The target is mitochondrial glutaredoxin-2 from ticks (Ixodoidea).

Target sequence: MSAATDFIEQTLEKNPVVIFSKSYCPFCHKAKRVFDELQVPYLAVELDGRADGGDIQEVLKQKTGARTVPRVFVNKQCLGGGSDVENMYREEKLQKLLQSNGLL

Starting antibody Fv, numbered sequentially along its heavy (H:) and light (L:) chains: VH: EVQLVQSGAEVKKPGESLKISCKGSGYLLKSGYIGWVRQMPGKGLEWMGIIDLDELEARYSPSFQGQVTISADKSITTAYLQWSSLKASDTAMYYCARMIMISPDTYEFLWGQGTLVTVSS VL: DIVMTQTPLSSPVTLGQPASISCRSSQSLESVQGINFLSWLQQRPGQPPRLLIYEGSKRLSGVPDRFSGSGAGTDFTLKISRVEAEDVGVYYCMQIDDYTATFGGGTKVEIK

The predicted pose of the binder on its target:
């Protein structure tokens, strides 16, 4: 099991909401604002600031089917990217998911 | 301020290869996004794809997947659009576009001047 | 995928008269913060596109105040209050999402 796999698994274990992100990515900012609007805390892992960022993205591709950022997780479940999260918010599915997990 | 300067116009024959460039001037940037847009004569704007300068991996619209190659050299802040075998239907104006932040919430494109590619027998 | 539909396709206008261009998107372009991520581009003959309006209604610095954008959600309008000769060209609405830009089909503004 790679160091990147270990990092991802430990991060998801410790944090109910995780956004794998890049600091310059507008789509990552879109995802963050959804959680900000709901006042739900999240951990942003900024991959562009890490030497192992590419390795992490490759493991995220293996886990989720996509290496693009953002990659958004709630209680280890991948919700997808920024537009996926925003659509779930508009459909009130995100709010229900967060409520059922005690996060909202 | 960043400006985008594209390589000059090209006149080619079908079957020839071509690589055109888009260079950022004013600043050297190690990260960010460069997109490519096609405009066929008398037609509208078509999104071709985008490259993340940090990852150097391109993403393509479905219509252009396998038809062109988008690449970059981040050491010189230059993106490339490349054909292995040109077709007459590739005759078009090609624009590069850099994603820039114009407000705290909004990114938009800064457009290059365009590169005219003419492919004819 | 988001579809952007512009009307009209062509807008011949008498010099000094107004022009109005409509853009409809298949999905709302309004963010959770209430910001509409819709841009208007101008392409003069023989020139690259340039940004006029961002966030649905904000003019880019240096764009004349005769250009105004309005609308929200799925319906947006670009107005030119008094068309000048330099306004001839093609206007596009645009949005950017998920590493993809989507353009309207364009509206040609010309002096009749």
């Amino acid at each position: 099991m790679s160091a990147a796999t270990d990092f991802i698994e430990q991060t998801l274990e410790k944090n109910p909401v995780v956004i794998f992100s890049k600091s310059y990515c507008p789509f990552c900012h879109k995802a963050k604002r959804v959680f900000d609007e709901l006042q739900v805390p999240y951990l942003a892992v900024e991959l562009d600031g890490r030497a192992d960022g590419g390795d992490i993205q490759e493991v995220l591709k293996q886990k989720t089917g996509a290496r693009t950022v953002p990659r958004v997780f709630v209680n280890k479940q991948c919700l997808g990217g920024g537009s996926d999260v925003e659509n779930m918010y508009r459909e009130e599915k995100l709010q229900k998911l967060l409520q059922s997990n005690g996060l909202l | 301020e960043v400006q985008l300067v594209q390589s000059g116009a090209e006149v080619k024959k079908p079957g020839e290869s071509l690589k055109i460039s888009c260079k950022g001037s004013g600043y050297l940037l190690k990260s960010g996004y460069i997109g490519w847009v096609r405009q066929m004569p008398g037609k509208g704007l078509e999104w071709m794809g985008i490259i993340d300068l940090d990852e150097l991996e391109a993403r393509y619209s479905p219509s252009f997947q396998g038809q062109v190659t988008i690449s970059a050299d981040k050491s010189i802040t230059t993106a490339y659009l490349q054909w292995s075998s040109l077709k007459a239907s590739d005759t078009a104006m090609y624009y590069c576009a850099r994603m820039i932040m114009i407000s705290p919430d909004t990114y938009e494109f800064l457009w290059g001047q365009g590169t005219l590619v003419t492919v004819s027998s | 995928d988001i579809v952007m539909t512009q009307t009209p396709l062509s807008s011949p206008v008498t010099l000094g008269q107004p022009a109005s261009i409509s853009c409809r998107s298949s999905q709302s372009l309004e963010s959770v913060q209430g910001i509409n991520f819709l841009s208007w581009l101008q392409q003069r003959p023989g020139q690259p596109p340039r940004l006029l309006i961002y966030e649905g209604s904000k003019r880019l610095s240096g764009v004349p105040d005769r250009f105004s954008g309005s609308g929200a959600g799925t319906d947006f309008t670009l107005k030119i209050s008094r068309v000048e000769a330099e306004d001839v060209g093609v206007y596009y609405c645009m949005q950017i999402d998920d590493y993809t830009a989507t353009f309207g089909g364009g509206t040609k503004v010309e002096i009749k």

All structures and binding effects here are computed predictions and should not be taken as experimental results.

The first step is L:Tyr99Asp, in CDR-L3. The tyrosine rests against the target's Phe27 and Thr68 and hydrogen-bonds to the backbone of Val69 (target residues carry no prefix). The replacement is predicted to compromise affinity, so the starting design stays. The variant cannot be placed reliably on the target, but a short, charged side chain is probably a poor substitute for a ring beside Phe27.

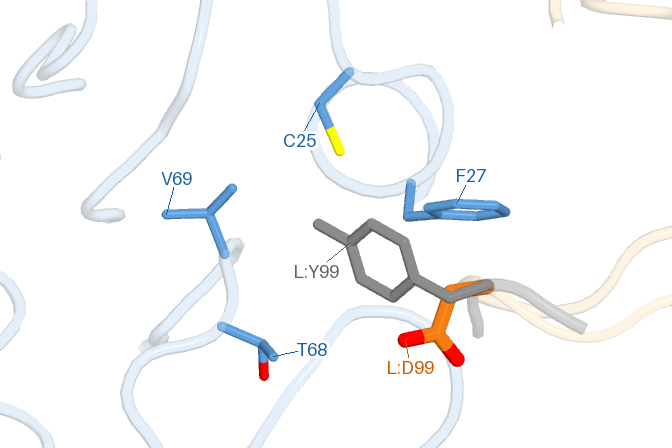
L:Tyr99Asp near Phe27, Thr68 and Val69, with the old side chain gray, the new one orange and target residues blue. Each close-up shows one of several predicted models, with close polar atoms joined by dashes; the discussion ignores those that don't recur across predictions.

Next, H:Tyr33Trp enlarges a CDR-H1 ring that lies against Tyr24. According to the prediction, this makes the binder worse at holding the target, and the tyrosine is kept. The modelled arrangement is uncertain, so a poor fit of the bulkier indole is only a guess.

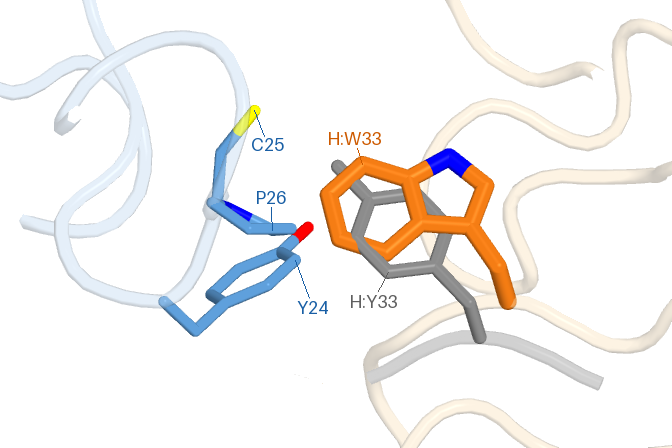
H:Tyr33Trp beside Tyr24, Cys25 and Pro26.

H:Asp52Gln alters a CDR-H2 residue that forms a salt bridge with Lys22 and both touches and hydrogen-bonds to Tyr24. In predicted binding, it underperforms the best design so far and is dropped. No dependable structure emerges, but a neutral amide cannot form a salt bridge, which may account for the loss.

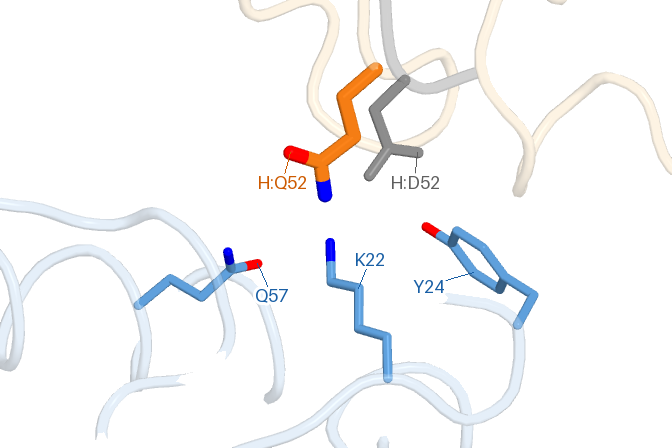
H:Asp52Gln with Lys22, Tyr24 and Gln57.

L:Asp98Gly removes a CDR-L3 side chain that hydrogen-bonds to Ser83. The replacement is predicted to compromise affinity severely, and the aspartate stays. The new contacts are unresolved. Besides giving up that bond, glycine may loosen the loop that presents L:Tyr99.

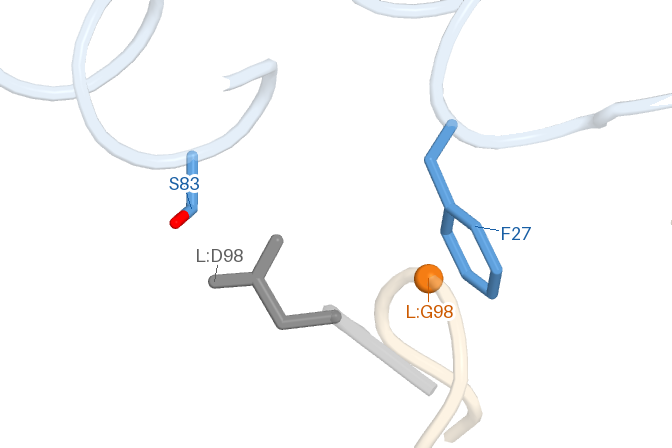
L:Asp98Gly laid onto the earlier design's pose, near Phe27 and Ser83.

L:Asp98Tyr exchanges the same partner of Ser83 for a large aromatic residue. The prediction makes this binder worse at holding the target, so it is set aside. Its position is also uncertain; perhaps the site suits a short polar group better than a ring.

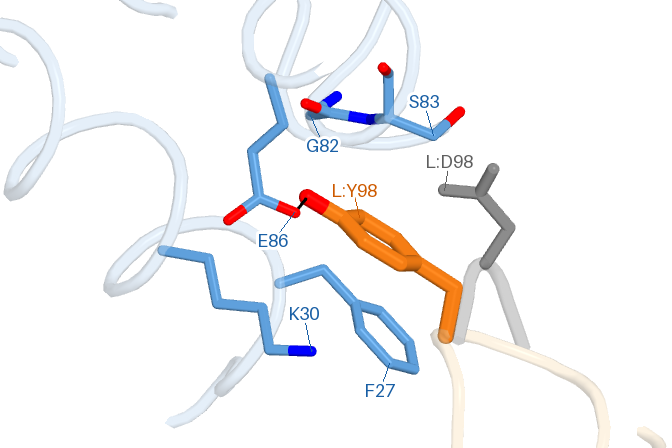
L:Asp98Tyr among Phe27, Lys30, Ser83 and Glu86.

H:Ser31Pro changes a CDR-H1 residue in contact with Tyr24. It outperforms the best design so far in predicted binding and is carried forward. Proline still meets Tyr24, while elsewhere H:Glu57 gains packing against Arg67 and L:Gln33 gains a hydrogen bond to Arg33. Because proline restricts the backbone, it may steady the loop in a shape that suits Tyr24.

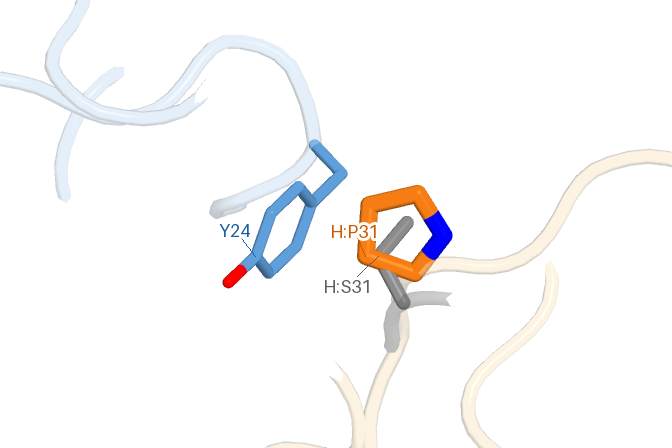
H:Ser31Pro next to Tyr24.

On this new background, L:Tyr99Gly strips away the side chain that reaches Phe27, Thr68 and the Val69 backbone. The replacement is expected to compromise affinity and is not kept. Glycine only grazes Phe27. H:Tyr33 picks up a contact with that ring, but H:Asp54 loses its packing on Tyr24 and L:Gln33 its hydrogen bond to Arg33. The missing tyrosine contacts are the likeliest cause.

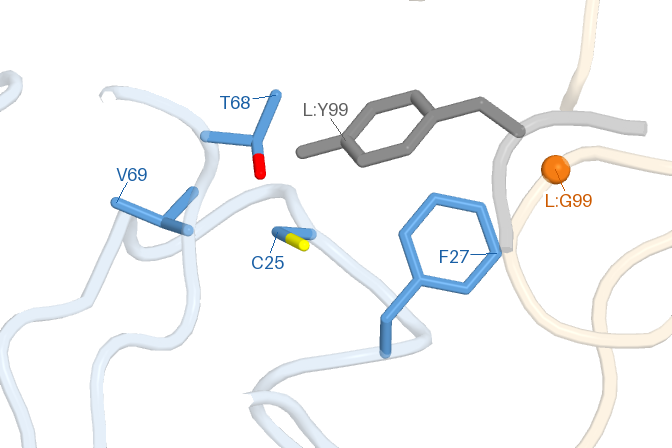
L:Tyr99Gly facing Phe27, Thr68 and Val69.

L:Tyr99Asn offers those same target residues a small amide in place of the phenol. According to the prediction, the binder becomes far worse at holding the target, so tyrosine remains. There is no trustworthy pose to inspect. Asparagine can form hydrogen bonds, but presumably lacks the reach and broad surface of the ring.

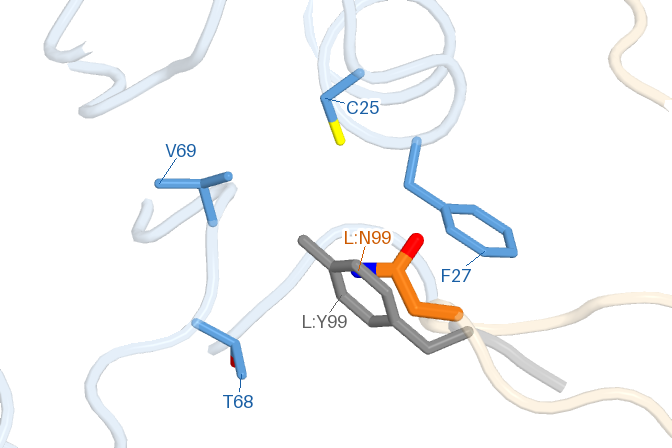
L:Tyr99Asn with Cys25, Phe27, Thr68 and Val69.

H:Tyr33Ala cuts the side chain that leans on Tyr24 down to a methyl group. Its computed binding falls far below that of the best design so far, and it is discarded. Its contacts cannot be assigned with confidence. Since tryptophan also loses ground, the position appears to favor a ring of about tyrosine's size.

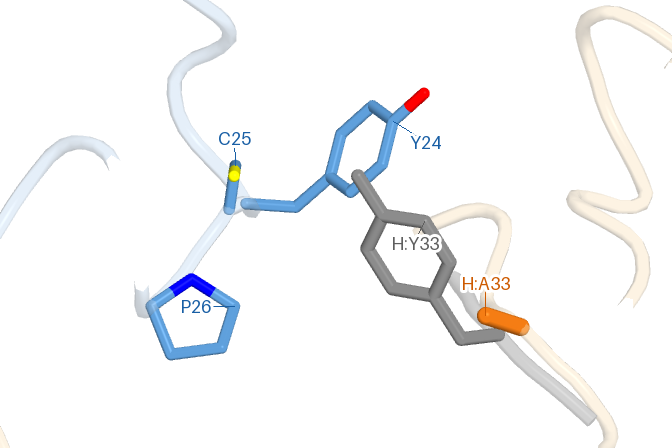
H:Tyr33Ala superimposed on the earlier design's pose, by Tyr24, Cys25 and Pro26.

H:Asp52Glu lengthens the acid that engages Lys22 and Tyr24 by one methylene group. The replacement compromises predicted affinity, and aspartate is retained. Glutamate keeps the salt bridge and the hydrogen bond, and H:Tyr107 gains a bond to the Tyr24 backbone. However, H:Asp54 loses contact with Tyr24, and H:Glu55 loses its salt bridge to Lys22 and its hydrogen bond to Gln57. Charge alone seems insufficient: extra length, which glutamine also has, may unsettle the neighboring acids.

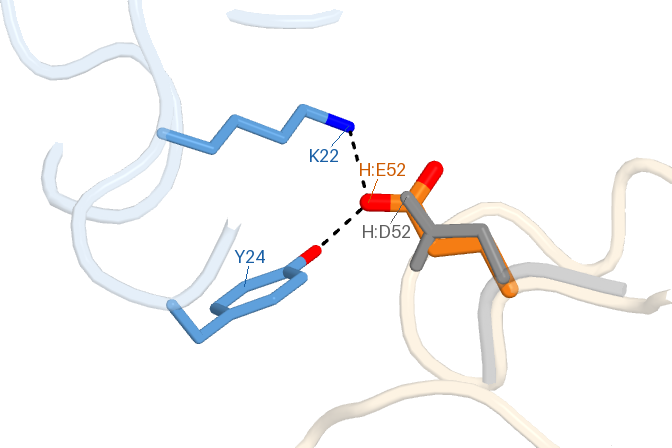
H:Asp52Glu beside Lys22 and Tyr24.

The next step is H:Tyr107Trp + L:Val32Ala. The tyrosine, in CDR-H3, sits against Pro26, and the valine, in CDR-L1, touches Arg33, Val34 and Tyr89. According to the prediction, the pair makes the binder far better at holding the target, and both replacements are carried forward. Tryptophan covers Pro26 and His29, while alanine meets Val34, Glu37 and Tyr89. Hydrogen bonds from the L:Glu30 backbone to Arg90 and from L:Gln33 to Arg33 are lost. A broader ring, an easier fit for the smaller residue, or both may outweigh those losses, but neither replacement can be credited alone.

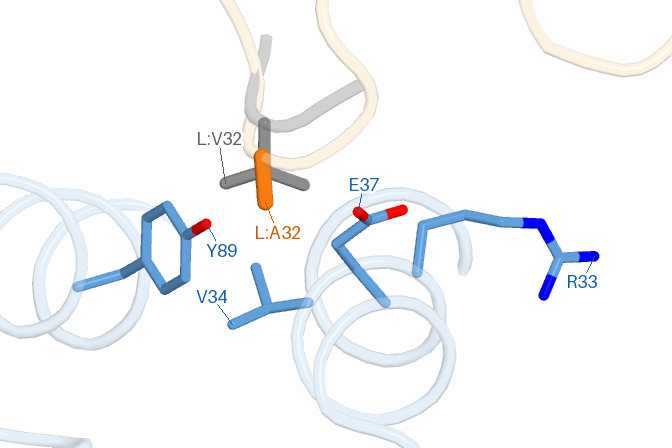
L:Val32Ala among Arg33, Val34, Glu37 and Tyr89.

H:Glu55Asp shortens a CDR-H2 acid that lies along Lys22, forms salt bridges with Lys22 and Arg67, and hydrogen-bonds to Gln57. It is predicted to outperform the best design so far and is adopted. Aspartate keeps the Lys22 bridge and the Gln57 bond, but gives up the packing and the Arg67 bridge. These contacts do not explain the gain, although a shorter side chain may have less freedom to lose on binding.

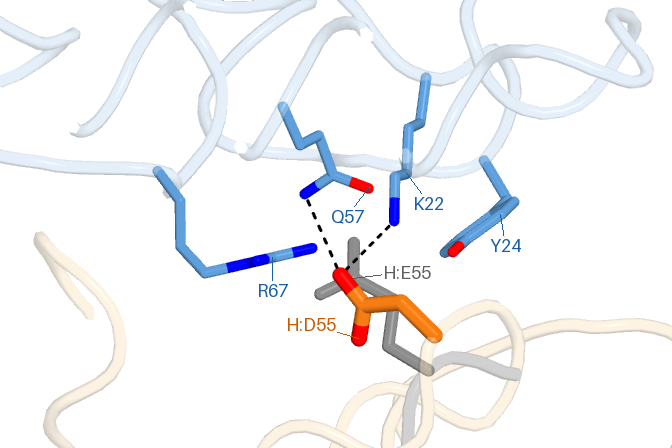
H:Glu55Asp with Lys22, Tyr24, Gln57 and Arg67.

H:Gly32Ile + L:Asp98Met introduces two hydrophobic side chains. The CDR-H1 glycine scarcely reaches Tyr24, and the aspartate at this stage rests against Ser83. The pair is predicted to compromise affinity sharply, and neither replacement is kept. No reliable structure shows why. The result agrees with the other losses at L:Asp98, but the isoleucine could also contribute.

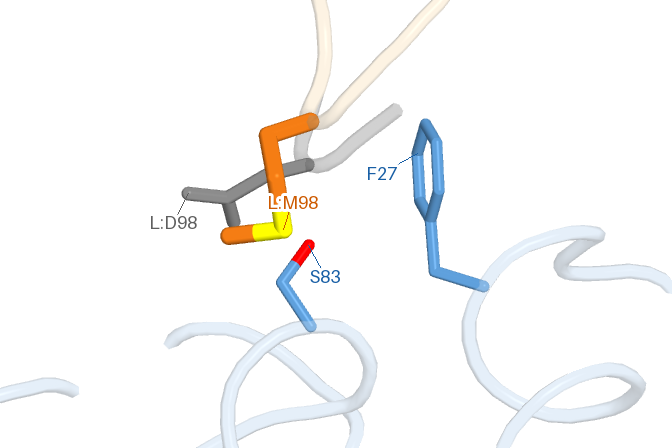
L:Asp98Met near Phe27 and Ser83.

L:Tyr99Asp now returns on the current background, where the tyrosine still contacts Phe27, Thr68 and the Val69 backbone. The prediction leaves the binder far worse at holding the target, so the replacement is rejected. Aspartate merely brushes Phe27. H:Tyr33 gains contact with Phe27, and hydrogen bonds form from L:Gln33 to the Arg33 backbone and from L:Asp98 to Ser83, but these apparently cannot make up for the tyrosine.

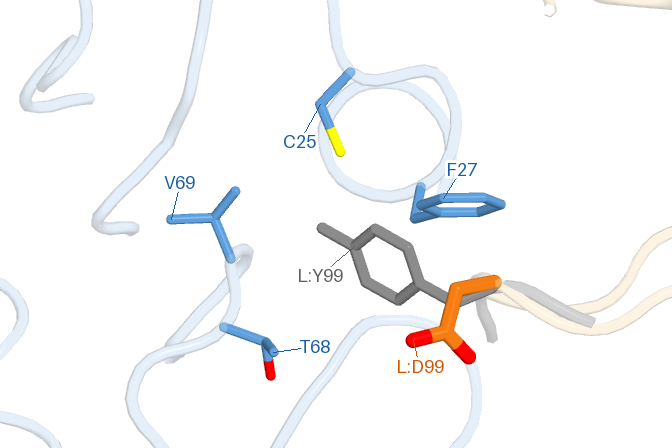
L:Tyr99Asp facing Cys25, Phe27, Thr68 and Val69.

L:Gln33Leu + L:Tyr99Asp combines that replacement with a change to the CDR-L1 glutamine lying against Arg33. In computed binding, the pair underperforms the best design so far by a wide margin and is dropped. Leucine touches Arg33, Glu37 and Tyr89, while aspartate again hardly meets Phe27. L:Ala32 trades Val34 for Glu86, and H:Pro104 and H:Asp105 lose their hydrogen bonds to His29. Removing the tyrosine is probably enough to explain the result, which leaves the effect of leucine itself unknown.

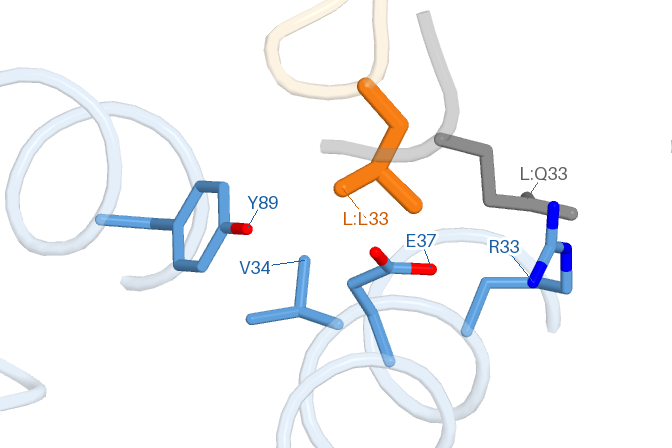
L:Gln33Leu among Arg33, Val34, Glu37 and Tyr89.

The best design overall carries H:Ser31Pro + H:Glu55Asp + H:Tyr107Trp + L:Val32Ala. It is predicted to bind far better than the start, and its interface is modelled with confidence.

Final sequence: VH: EVQLVQSGAEVKKPGESLKISCKGSGYLLKPGYIGWVRQMPGKGLEWMGIIDLDDLEARYSPSFQGQVTISADKSITTAYLQWSSLKASDTAMYYCARMIMISPDTWEFLWGQGTLVTVSS VL: DIVMTQTPLSSPVTLGQPASISCRSSQSLESAQGINFLSWLQQRPGQPPRLLIYEGSKRLSGVPDRFSGSGAGTDFTLKISRVEAEDVGVYYCMQIDDYTATFGGGTKVEIK

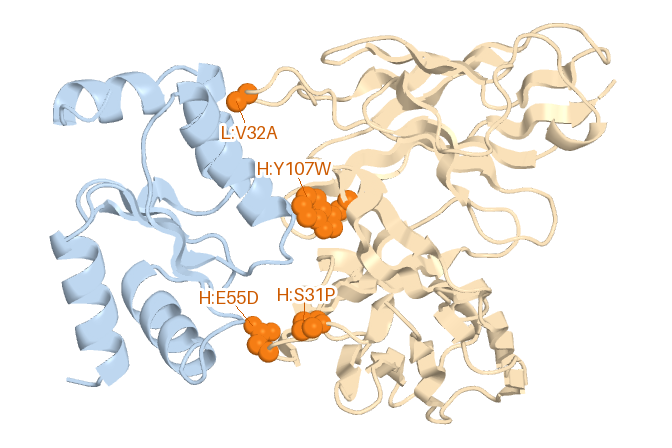
The whole final complex, with the target pale blue, the binder pale orange and side chains that differ from the start as orange spheres.

Against this target, the predictions favor a binder that surrounds the stretch from Tyr24 to Phe27 with rings. L:Tyr99 covers Phe27 and Thr68 while bonding to the Val69 backbone, H:Tyr33 lies over Tyr24, Cys25 and Pro26, and H:Pro31 meets Tyr24. H:Trp107, on Pro26 and His29, is favored as a pair with the small L:Ala32, on Val34 and Tyr89. H:Met99 and L:Ile96 add hydrophobic contact with Phe27, though neither is varied here.

The predictions also favor short acids. H:Asp52, H:Asp54 and H:Asp55 gather around Lys22, with aspartate preferred to glutamate at both positions where they are compared, and L:Asp98 sits against Ser83. The changes to avoid are small or acidic residues in place of L:Tyr99, shrinking or enlarging H:Tyr33, lengthening H:Asp52 with or without its charge, and glycine or a bulky ring in place of L:Asp98.